Interviewer: The target is an SMI1/KNR4 family protein from bacteria: MKLLNAKELYDTFEYPESFQKVVELNLIDYDLWYLMSNEQVLTRIEGLKNRYPNRKLIPFARRDDSDDIACFEIGKADKVEIIHDFTGVGYEQRKEFETFWDWFKSAIDEMVEYNE

The starting binder is an antibody Fv: VH: DVQLQESGPSLVKPSQTLSLTCSVTGDSITDRMQSWIRKFPGNRLEYMGFVSRKGKIHYNPSLKSRISITRDTSKNQYYLDLNSVTTEDTATYYCANGAPLYWGQGTLVTVSA VL: DIVLTQSPATLSVTPGNSVSLSCRASQSVDDDLHWYQQKSHESPRLLIKYAYVLMSGIPSRFSGSGSGTDFTLSINSVETEDFGMYFCQQSKSLPVTFGGGTKLEIK

Structure prediction before any mutation:
Amino acid sequence: MKLLNAKELYDTFEYPESFQKVVELNLIDYDLWYLMSNEQVLTRIEGLKNRYPNRKLIPFARRDDSDDIACFEIGKADKVEIIHDFTGVGYEQRKEFETFWDWFKSAIDEMVEYNE
Amino acid sequence: DVQLQESGPSLVKPSQTLSLTCSVTGDSITDRMQSWIRKFPGNRLEYMGFVSRKGKIHYNPSLKSRISITRDTSKNQYYLDLNSVTTEDTATYYCANGAPLYWGQGTLVTVSA
Amino acid sequence: DIVLTQSPATLSVTPGNSVSLSCRASQSVDDDLHWYQQKSHESPRLLIKYAYVLMSGIPSRFSGSGSGTDFTLSINSVETEDFGMYFCQQSKSLPVTFGGGTKLEIK
């Protein structure tokens, strides 16, 4: 999977090293959560810009069973924010994870629980 | 705007298969999960199952041997088949998309000899 | 399966008064609880998602609160168009389950 860069995302954004490692290892689909393709990212980032114009969100994963997406945000390093897309401004962020690894472990825990 | 419309027979005989279609307009069925729910007389709701964005199928265990959910992405439709119906399957059947749910109009299906 | 218990089953109210409807889960559903209104001869309509997020187009007299196992839907100054059935629904665990409903009726 080749990561997006430059003007399709916000200028100067770089994916966290932790996320790049997961992509490098080809860990893409966790049953409930899965990493978005470049095409899916481009589509979603336009929607997020329109719905939440005061935020600079970079979507990277989505759920197969809900409208939730996982995002990085400009200026917040590898913090992961869970966005309930299509919600009114100010109500879109339900929870957050301090690091990408925290989110990744949670996504894997959910996958394990789902398949038990 | 997204619209969901159920279609199919309103009367089905016991032991037959109940077959319904949900037609979705205004959104692609691959962009959100698609569900079937029914409401029995007496207002009890039962979530029957769903097809995910990727096409994975999940059924309520209570229906596992009788239910089939499929979809046709080229027609933007998804389907419910419920086999071996009895009068206890009389209900209003809804299609719904998303989580949380956005509901269709509903169609009453009566199972009667 | 997670059982959602709604109370009361029927709530009679004079328009202008305020009410609270209860939904209790048999185990924690975090904030993954949603409220629907169904008026006579209509489809259910999503009022509140994720315990407290009011949907666009729903009057501000509706509000939701709670987390974990105990949830409340509040209607301040009930209006005549508010009468009907109210259902809670959890999406924390499969299978998705619904409460038995509360009928809000005119006193």
């Amino acid at each position: 999977m080749k990561l997006l860069n430059a003007k399709e995302l916000y200028d100067t954004f770089e994916y966290p090293e932790s996320f790049q490692k997961v992509v490098e290892l080809n860990l893409i689909d966790y049953d409930l959560w899965y990493l978005m393709s470049n095409e899916q990212v481009l589509t979603r980032i336009e929607g997020l810009k329109n719905r939440y114009p005061n935020r600079k969100l970079i979507p990277f994963a989505r759920r197969d069973d809900s409208d939730d997406i996982a995002c990085f945000e400009i200026g917040k390093a590898d913090k992961v924010e869970i966005i309930h897309d299509f919600t009114g401004v100010g109500y879109e962020q339900r929870k957050e994870f301090e690091t990408f690894w925290d989110w990744f472990k949670s996504a894997i825990d959910e996958m394990v629980e789902y398949n038990e | 705007d997204v619209q969901l419309q159920e279609s199919g027979p309103s009367l089905v005989k016991p032991s037959q298969t109940l077959s319904l279609t949900c037609s979705v307009t205004g959104d692609s069925i691959t962009d959100r999960m698609q569900s079937w729910i029914r409401k029995f007389p007496g207002n009890r709701l039962e979530y029957m199952g769903f097809v995910s964005r990727k096409g994975k199928i999940h059924y309520n265990p209570s229906l596992k041997s009788r239910i089939s959910i499929t979809r046709d992405t080229s027609k933007n439709q998804y389907y419910l088949d419920l086999n071996s119906v009895t009068t206890e399957d009389t209900a209003t059947y809804y299609c719904a998309n998303g989580a949380p749910l956005y509901w269709g109009q509903g169609t009453l299906v009566t199972v009667s000899a | 399966d997670i059982v959602l218990t709604q109370s009361p089953a029927t709530l009679s109210v004079t328009p202008g008064n305020s009410v609270s409807l209860s939904c209790r889960a048999s185990q924690s559903v975090d904030d993954d609880l949603h409220w629907y209104q169904q008026k006579s001869h209509e489809s259910p309509r999503l009022l509140i998602k994720y315990a407290y997020v009011l949907m666009s187009g729903i009057p501000s007299r509706f509000s939701g609160s709670g987390s974990g196992t105990d949830f409340t839907l509040s209607i301040n100054s009930v209006e005549t168009e508010d009468f009907g059935m109210y259902f809670c629904q959890q999406s924390k665990s499969l299978p998705v389950t619904f409460g038995g409903g509360t009928k809000l009726e005119i006193k």

What is the site like?

Designer: Everything said here about structures and binding is computed rather than measured. H: and L: mark the antibody's heavy and light chains, target residues have no prefix, and numbering is sequential along each chain.

The heavy chain faces acidic loops. H:Lys54 pairs with Asp29, H:Lys56 with Asp31, and both H:Arg32 and H:Arg53 with Asp67, while H:Ser52 hydrogen-bonds to Asp64. The light chain meets strand residues: L:Tyr50 rests against His84 and Arg94, and L:Asp32 pairs with Arg94.

Interviewer: Does H:p.Arg32Gln hurt binding?

Designer: No, predicted binding is essentially unchanged. This CDR-H1 residue trades its salt bridge with Asp67 for a glancing contact, so the bridge seems dispensable. The starting design remains the template, the best design so far, on which each variant is built.

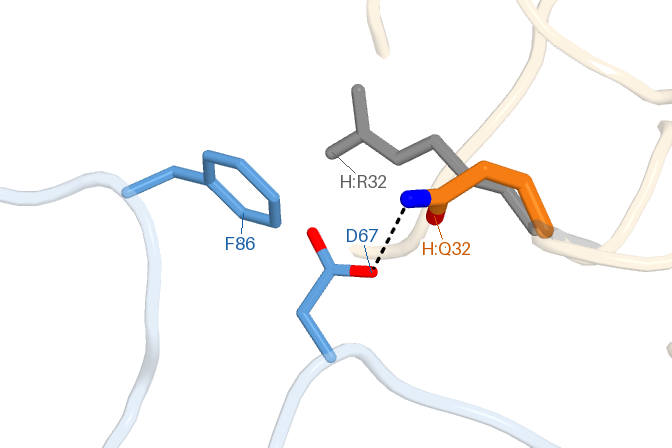
H:p.Arg32Gln, with the old side chain gray, the new one orange, and target Asp67 and Phe86 blue. Dashes in these pictures mark polar contacts in a single prediction; only those that persist from model to model count as bonds in the text.

Interviewer: Is H:p.Lys54Gln/L:p.Tyr50Lys expected to enhance or reduce affinity?

Designer: It is expected to reduce it. In the template, H:Lys54 in CDR-H2 pairs with Asp29 and lies against Tyr34 and Asp64, while L:Tyr50 in CDR-L2 covers His84 and Arg94. The variant cannot be placed reliably, so its contacts are unknown, though lysine beside Arg94 could be repelled.

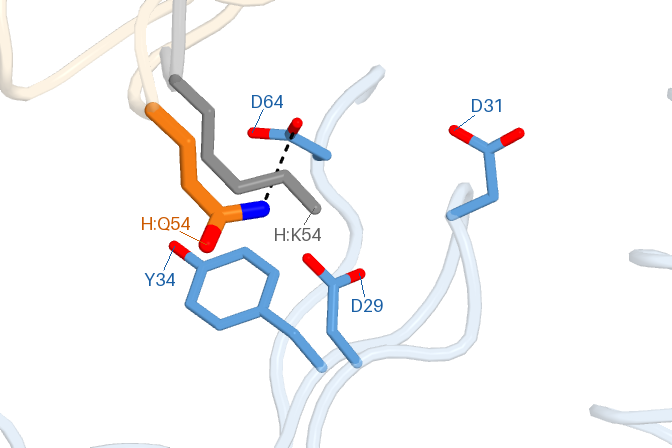
H:p.Lys54Gln with target Asp29, Asp31, Tyr34 and Asp64.

Interviewer: How would you characterise the impact of L:p.Tyr52Asp/L:p.Leu94Lys on the bound state?

Designer: It is predicted to be stabilised, and this becomes the template. Neither old residue holds a steady contact. Now L:Asp52 in CDR-L2 grazes Tyr91, and L:Lys94 in CDR-L3 grazes Tyr114. Elsewhere, H:Ala99 gains a backbone hydrogen bond with Asp67 and L:Val53 settles against His84. The benefit may be indirect, and neither swap can be singled out.

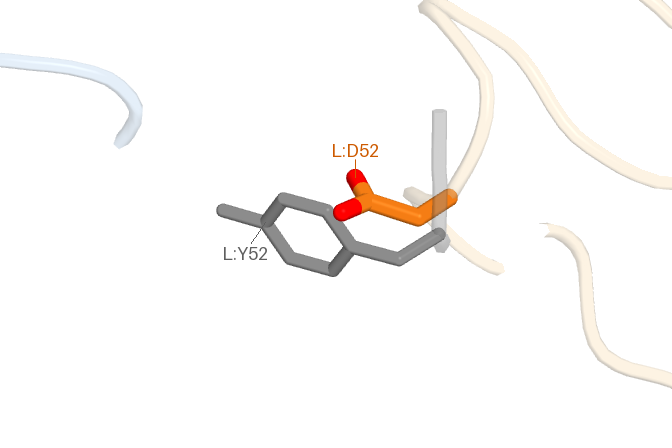
L:p.Tyr52Asp, with no target residue close enough to draw.

Interviewer: Does H:p.Arg32Ser/L:p.Tyr50Ile hurt binding?

Designer: Yes, it hurts predicted binding. H:Ser32 loses the arginine's contacts with Asp67 and Phe86, and neighbouring H:Thr30 and H:Asp31 release Arg62. L:Ile50 keeps Arg94 but loses His84, which a flat ring may cover better. Either swap could be responsible.

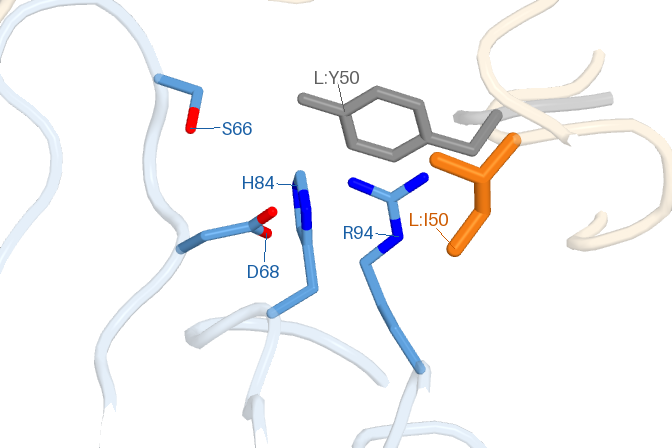
L:p.Tyr50Ile with target Ser66, Asp68, His84 and Arg94.

Interviewer: Should L:p.Lys49Arg/L:p.Leu54Thr raise or lower affinity?

Designer: It is expected to lower it. The framework residue L:Lys49 lies against His84 and Thr87 and bonds to the Asp85 backbone, whereas arginine only brushes Thr87. In CDR-L2, threonine loses both the packing of L:Leu54 on Tyr91 and its backbone bond with Gly88. Together they appear to loosen this edge of the interface.

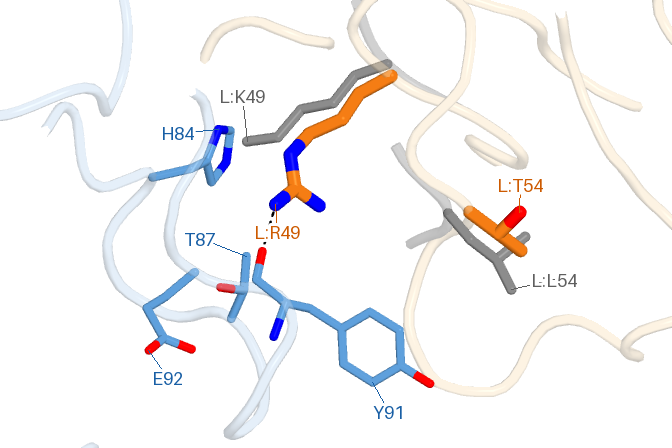
L:p.Lys49Arg/L:p.Leu54Thr with target His84, Thr87, Tyr91 and Glu92, the old binder overlaid on the new pose.

Interviewer: What does L:p.Tyr50Phe do to the bound state?

Designer: The modelled bound state is about as stable, so the template stays. Phenylalanine covers His84 and Arg94 as tyrosine does, suggesting that the ring matters more here than the hydroxyl.

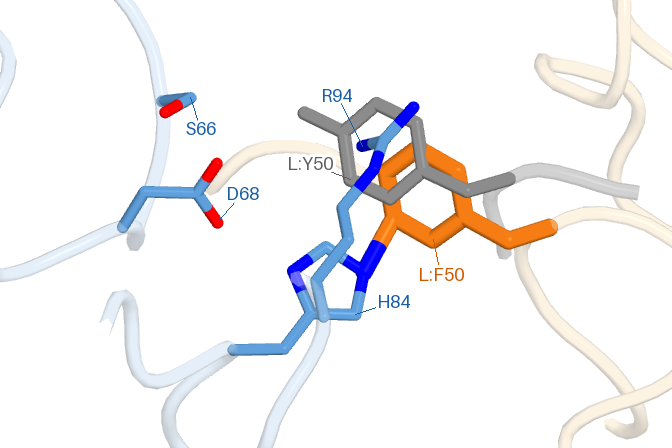
L:p.Tyr50Phe with target Ser66, Asp68, His84 and Arg94.

Interviewer: Does L:p.Lys49Thr/L:p.Lys94Asp hurt binding?

Designer: No, predicted binding hardly moves, and neither swap is kept. L:Thr49 loses the Asp85 bond and only skims His84 and Thr87, while L:Asp94 gives up a faint touch on Tyr114. Neither lysine looks essential, which hints that L:Lys49's lost contacts alone do not explain the earlier setback.

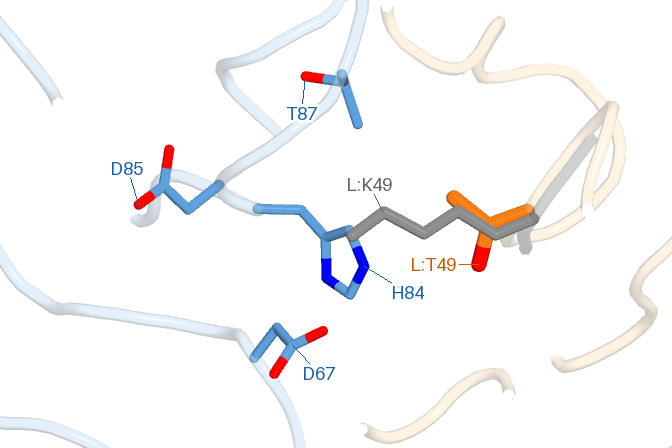
L:p.Lys49Thr with target Asp67, His84, Asp85 and Thr87.

Interviewer: Is L:p.Ser56Gln expected to be affinity-enhancing or affinity-reducing?

Designer: It is expected to be neither. The longer CDR-L2 side chain keeps Thr87 and reaches Arg51, but H:Ala99 loses its backbone bond with Asp67. These may cancel, and serine stays.

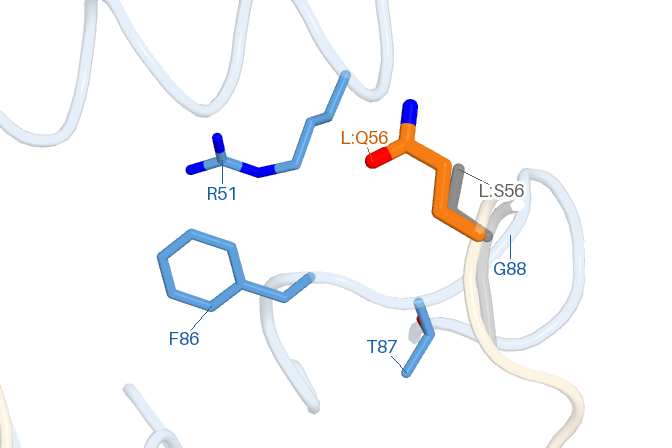
L:p.Ser56Gln with target Arg51, Phe86, Thr87 and Gly88.

Interviewer: How does H:p.Ser52Trp/H:p.Arg53Tyr affect the bound state?

Designer: It is predicted to be destabilised. In CDR-H2, tryptophan replaces serine's hydrogen bond to Asp64 with packing across Leu32, Asp64, Asp65 and Tyr114. Tyrosine bonds to Gln40 and Arg62 but drops arginine's bonds to the Arg63 and Ser66 backbones, and H:Asp31 loses its salt bridge with Arg62. The added bulk may not repay the loss of a positive charge beside an acidic loop.

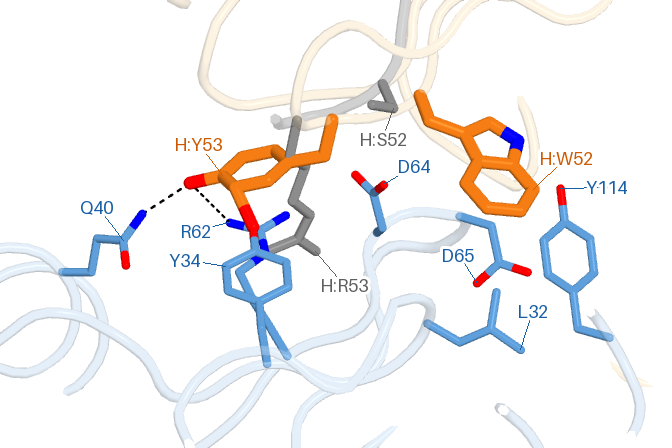
H:p.Ser52Trp/H:p.Arg53Tyr with target Leu32, Tyr34, Gln40, Arg62, Asp64, Asp65 and Tyr114.

Interviewer: Does H:p.Ser52Thr/H:p.Lys54Arg hurt binding?

Designer: No, computed binding is essentially unchanged, and the template stands. Both swaps preserve the chemistry: threonine still hydrogen-bonds to Asp64, and arginine still pairs with Asp29. Its extra salt bridge with Asp64 brings no evident gain.

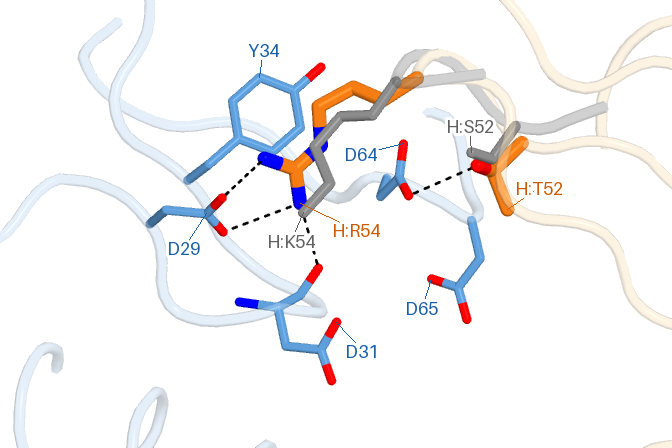
H:p.Ser52Thr/H:p.Lys54Arg with target Asp29, Asp31, Tyr34, Asp64 and Asp65.

Interviewer: On the current template, should H:p.Arg32Gln enhance or reduce affinity?

Designer: It is expected to enhance it greatly, and this becomes the template. Glutamine gives up arginine's contacts with Asp67 and Phe86 and makes no steady ones. L:Tyr50 gains a hydrogen bond to Asp68, but other heavy-chain bonds to Arg62 and Asp67 disappear, so the contacts do not explain so large a gain. The same swap is neutral in the starting design, so its value may depend on the light-chain changes.

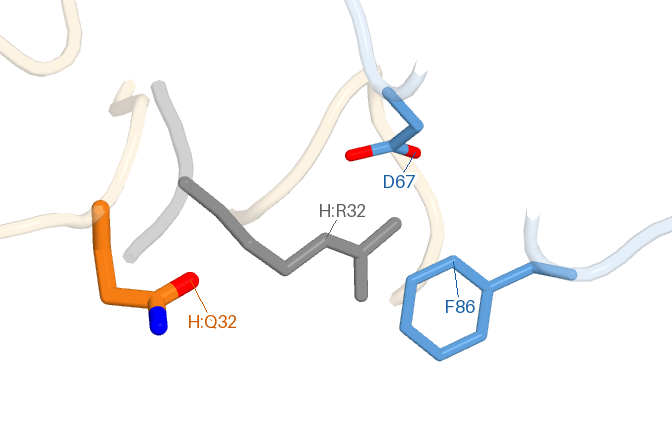
H:p.Arg32Gln with target Asp67 and Phe86.

Interviewer: What is the impact of H:p.Lys56Gly/L:p.Asp31Gly on the bound state?

Designer: It is predicted to be strongly destabilised. H:Lys56 in CDR-H2 loses its salt bridge with target Asp31, and L:Asp31 in CDR-L1 loses its own with Arg94. The antibody shifts, and H:Ser52 and H:Arg53 lose hydrogen bonds to Asp64 and Arg63, respectively. Removing charged anchors on both chains, while adding flexible glycines, plausibly unseats it.

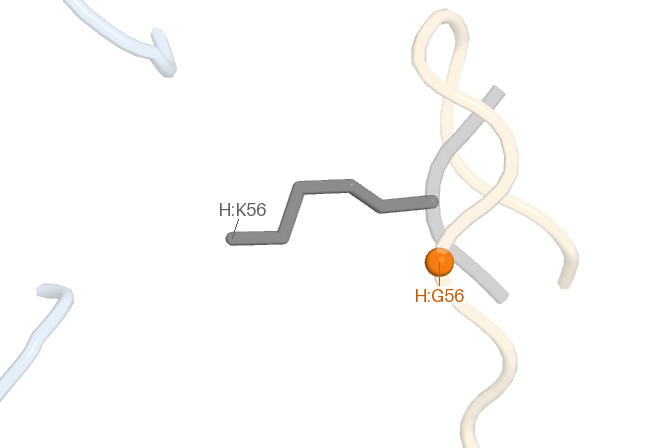
H:p.Lys56Gly, the old binder overlaid on the new pose, with no target residue close enough to draw.

Interviewer: Does H:p.Gly98Asp/L:p.Asp31Thr hurt binding?

Designer: Yes, predicted binding weakens. H:Gly98 in CDR-H3 only brushes Asp67, whereas aspartate presses a like charge against it. L:Thr31 loses the Arg94 salt bridge, and although L:Asp52 picks one up, L:Tyr50 comes off that arginine. Repulsion and the lost contacts could both contribute.

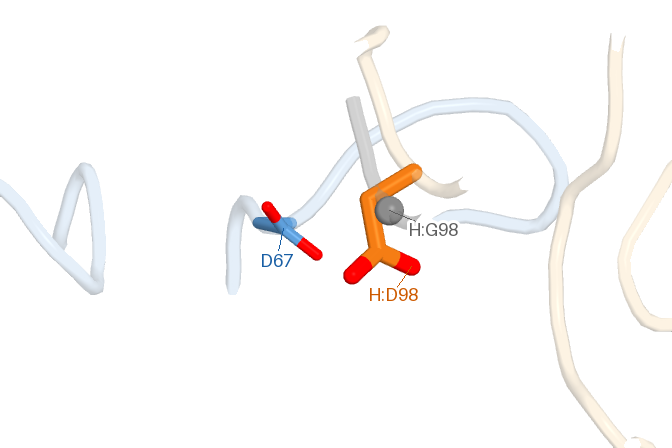
H:p.Gly98Asp with target Asp67.

Interviewer: Is H:p.Ser52Met/L:p.Val53Ala expected to raise or lower affinity?

Designer: It is expected to raise it, and both swaps enter the template. Methionine trades the Asp64 hydrogen bond for packing along Asp64, Asp65 and Tyr114. H:Lys56 leaves target Asp31, and both it and H:His58 now bond to Tyr114. In CDR-L2, valine's packing on Thr87, Tyr91 and Arg94 gives way to alanine's light touches on His84, Thr87 and Tyr91. Flexible methionine may improve the fit around Tyr114, but neither swap is tested alone.

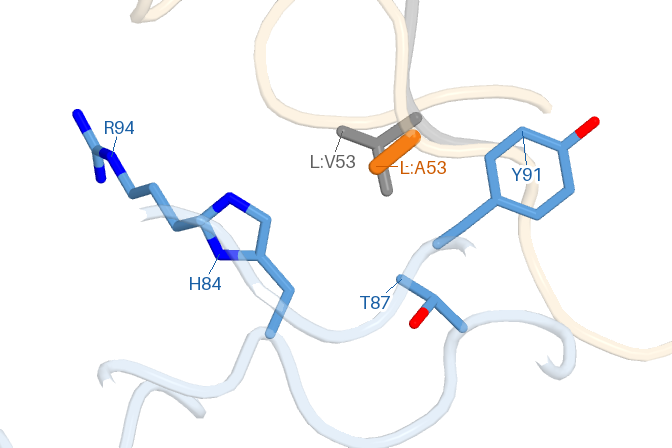
L:p.Val53Ala with target His84, Thr87, Tyr91 and Arg94.

Interviewer: How would you characterise the effect of L:p.Ser93Thr on the bound state?

Designer: It is predicted to be essentially unaltered, so serine stays. Neither residue at this CDR-L3 position steadily engages the target, and new packing of H:Phe50 on Asp65 makes little apparent difference.

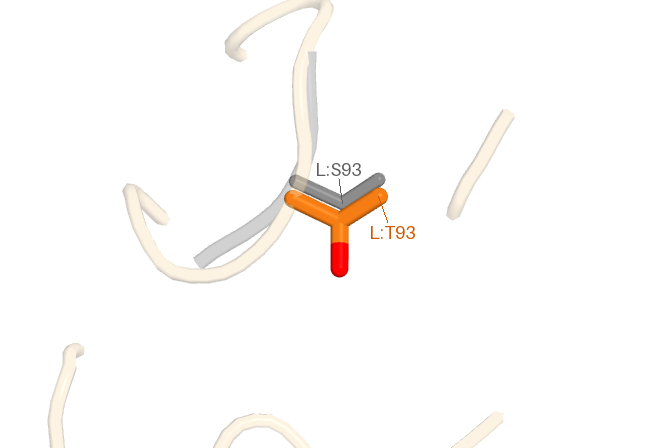
L:p.Ser93Thr, with no target residue close enough to draw.

Interviewer: Does H:p.Lys54Gln/L:p.Asp32Thr hurt binding?

Designer: Yes, it hurts modelled binding. Glutamine still lies against Tyr34 and Asp64 but reduces the Asp29 salt bridge to a hydrogen bond. In CDR-L1, threonine loses the bridge to Arg94. H:Lys56 regains target Asp31, apparently without making up for those lost charge pairs.

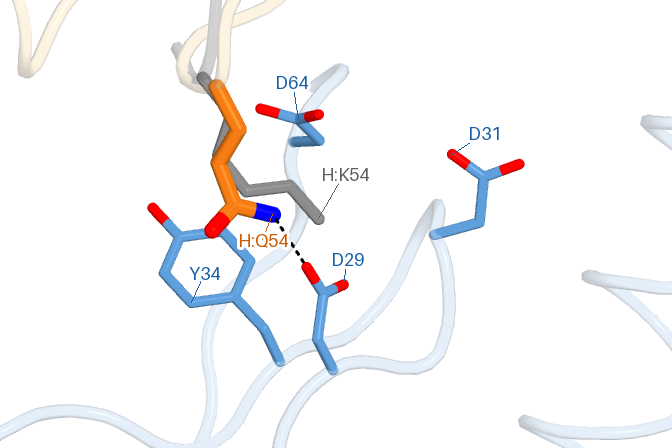
H:p.Lys54Gln with target Asp29, Asp31, Tyr34 and Asp64.

Interviewer: Which design is best overall?

Designer: The one carrying H:p.Arg32Gln/H:p.Ser52Met/L:p.Tyr52Asp/L:p.Val53Ala/L:p.Leu94Lys, which has a confidently modelled interface and is predicted to bind far better than the start: VH: DVQLQESGPSLVKPSQTLSLTCSVTGDSITDQMQSWIRKFPGNRLEYMGFVMRKGKIHYNPSLKSRISITRDTSKNQYYLDLNSVTTEDTATYYCANGAPLYWGQGTLVTVSA VL: DIVLTQSPATLSVTPGNSVSLSCRASQSVDDDLHWYQQKSHESPRLLIKYADALMSGIPSRFSGSGSGTDFTLSINSVETEDFGMYFCQQSKSKPVTFGGGTKLEIK

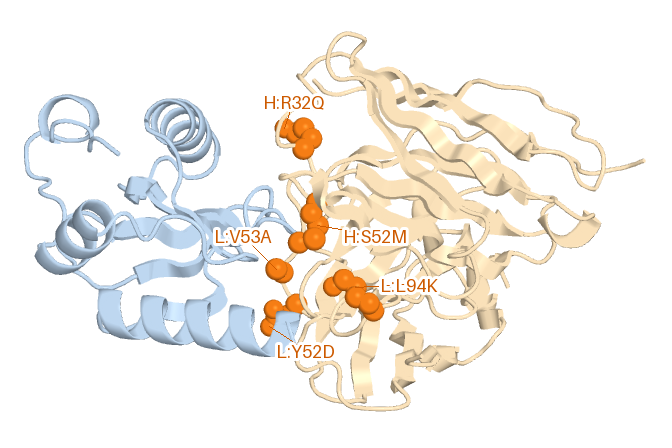
The whole final complex, target pale blue and binder pale orange, with side chains that differ from the start as orange spheres.

Interviewer: What does this target want from a binder?

Designer: The predictions favour matched charges on both chains. CDR-H2 should stay positive, with H:Arg53 at Asp67 and the nearby backbone, lysine or arginine at H:54 for Asp29, and H:Lys56 near target Asp31 or Tyr114. Arg94 suits the acidic L:Asp31 and L:Asp32.

For packing, they favour an aromatic ring at L:50 over His84 and Arg94, leucine at L:54 against Tyr91, and methionine at H:52 reaching Tyr114, accompanied by alanine at L:53. Glutamine is preferred to arginine at H:32 once L:Asp52 and L:Lys94 are present.

They disfavour an acid at H:98 beside Asp67, bulky aromatics at H:52 and H:53 together, and stripping charges from CDR-H2 and CDR-L1 at once. Most of these preferences come from paired swaps, so each residue's share remains an inference.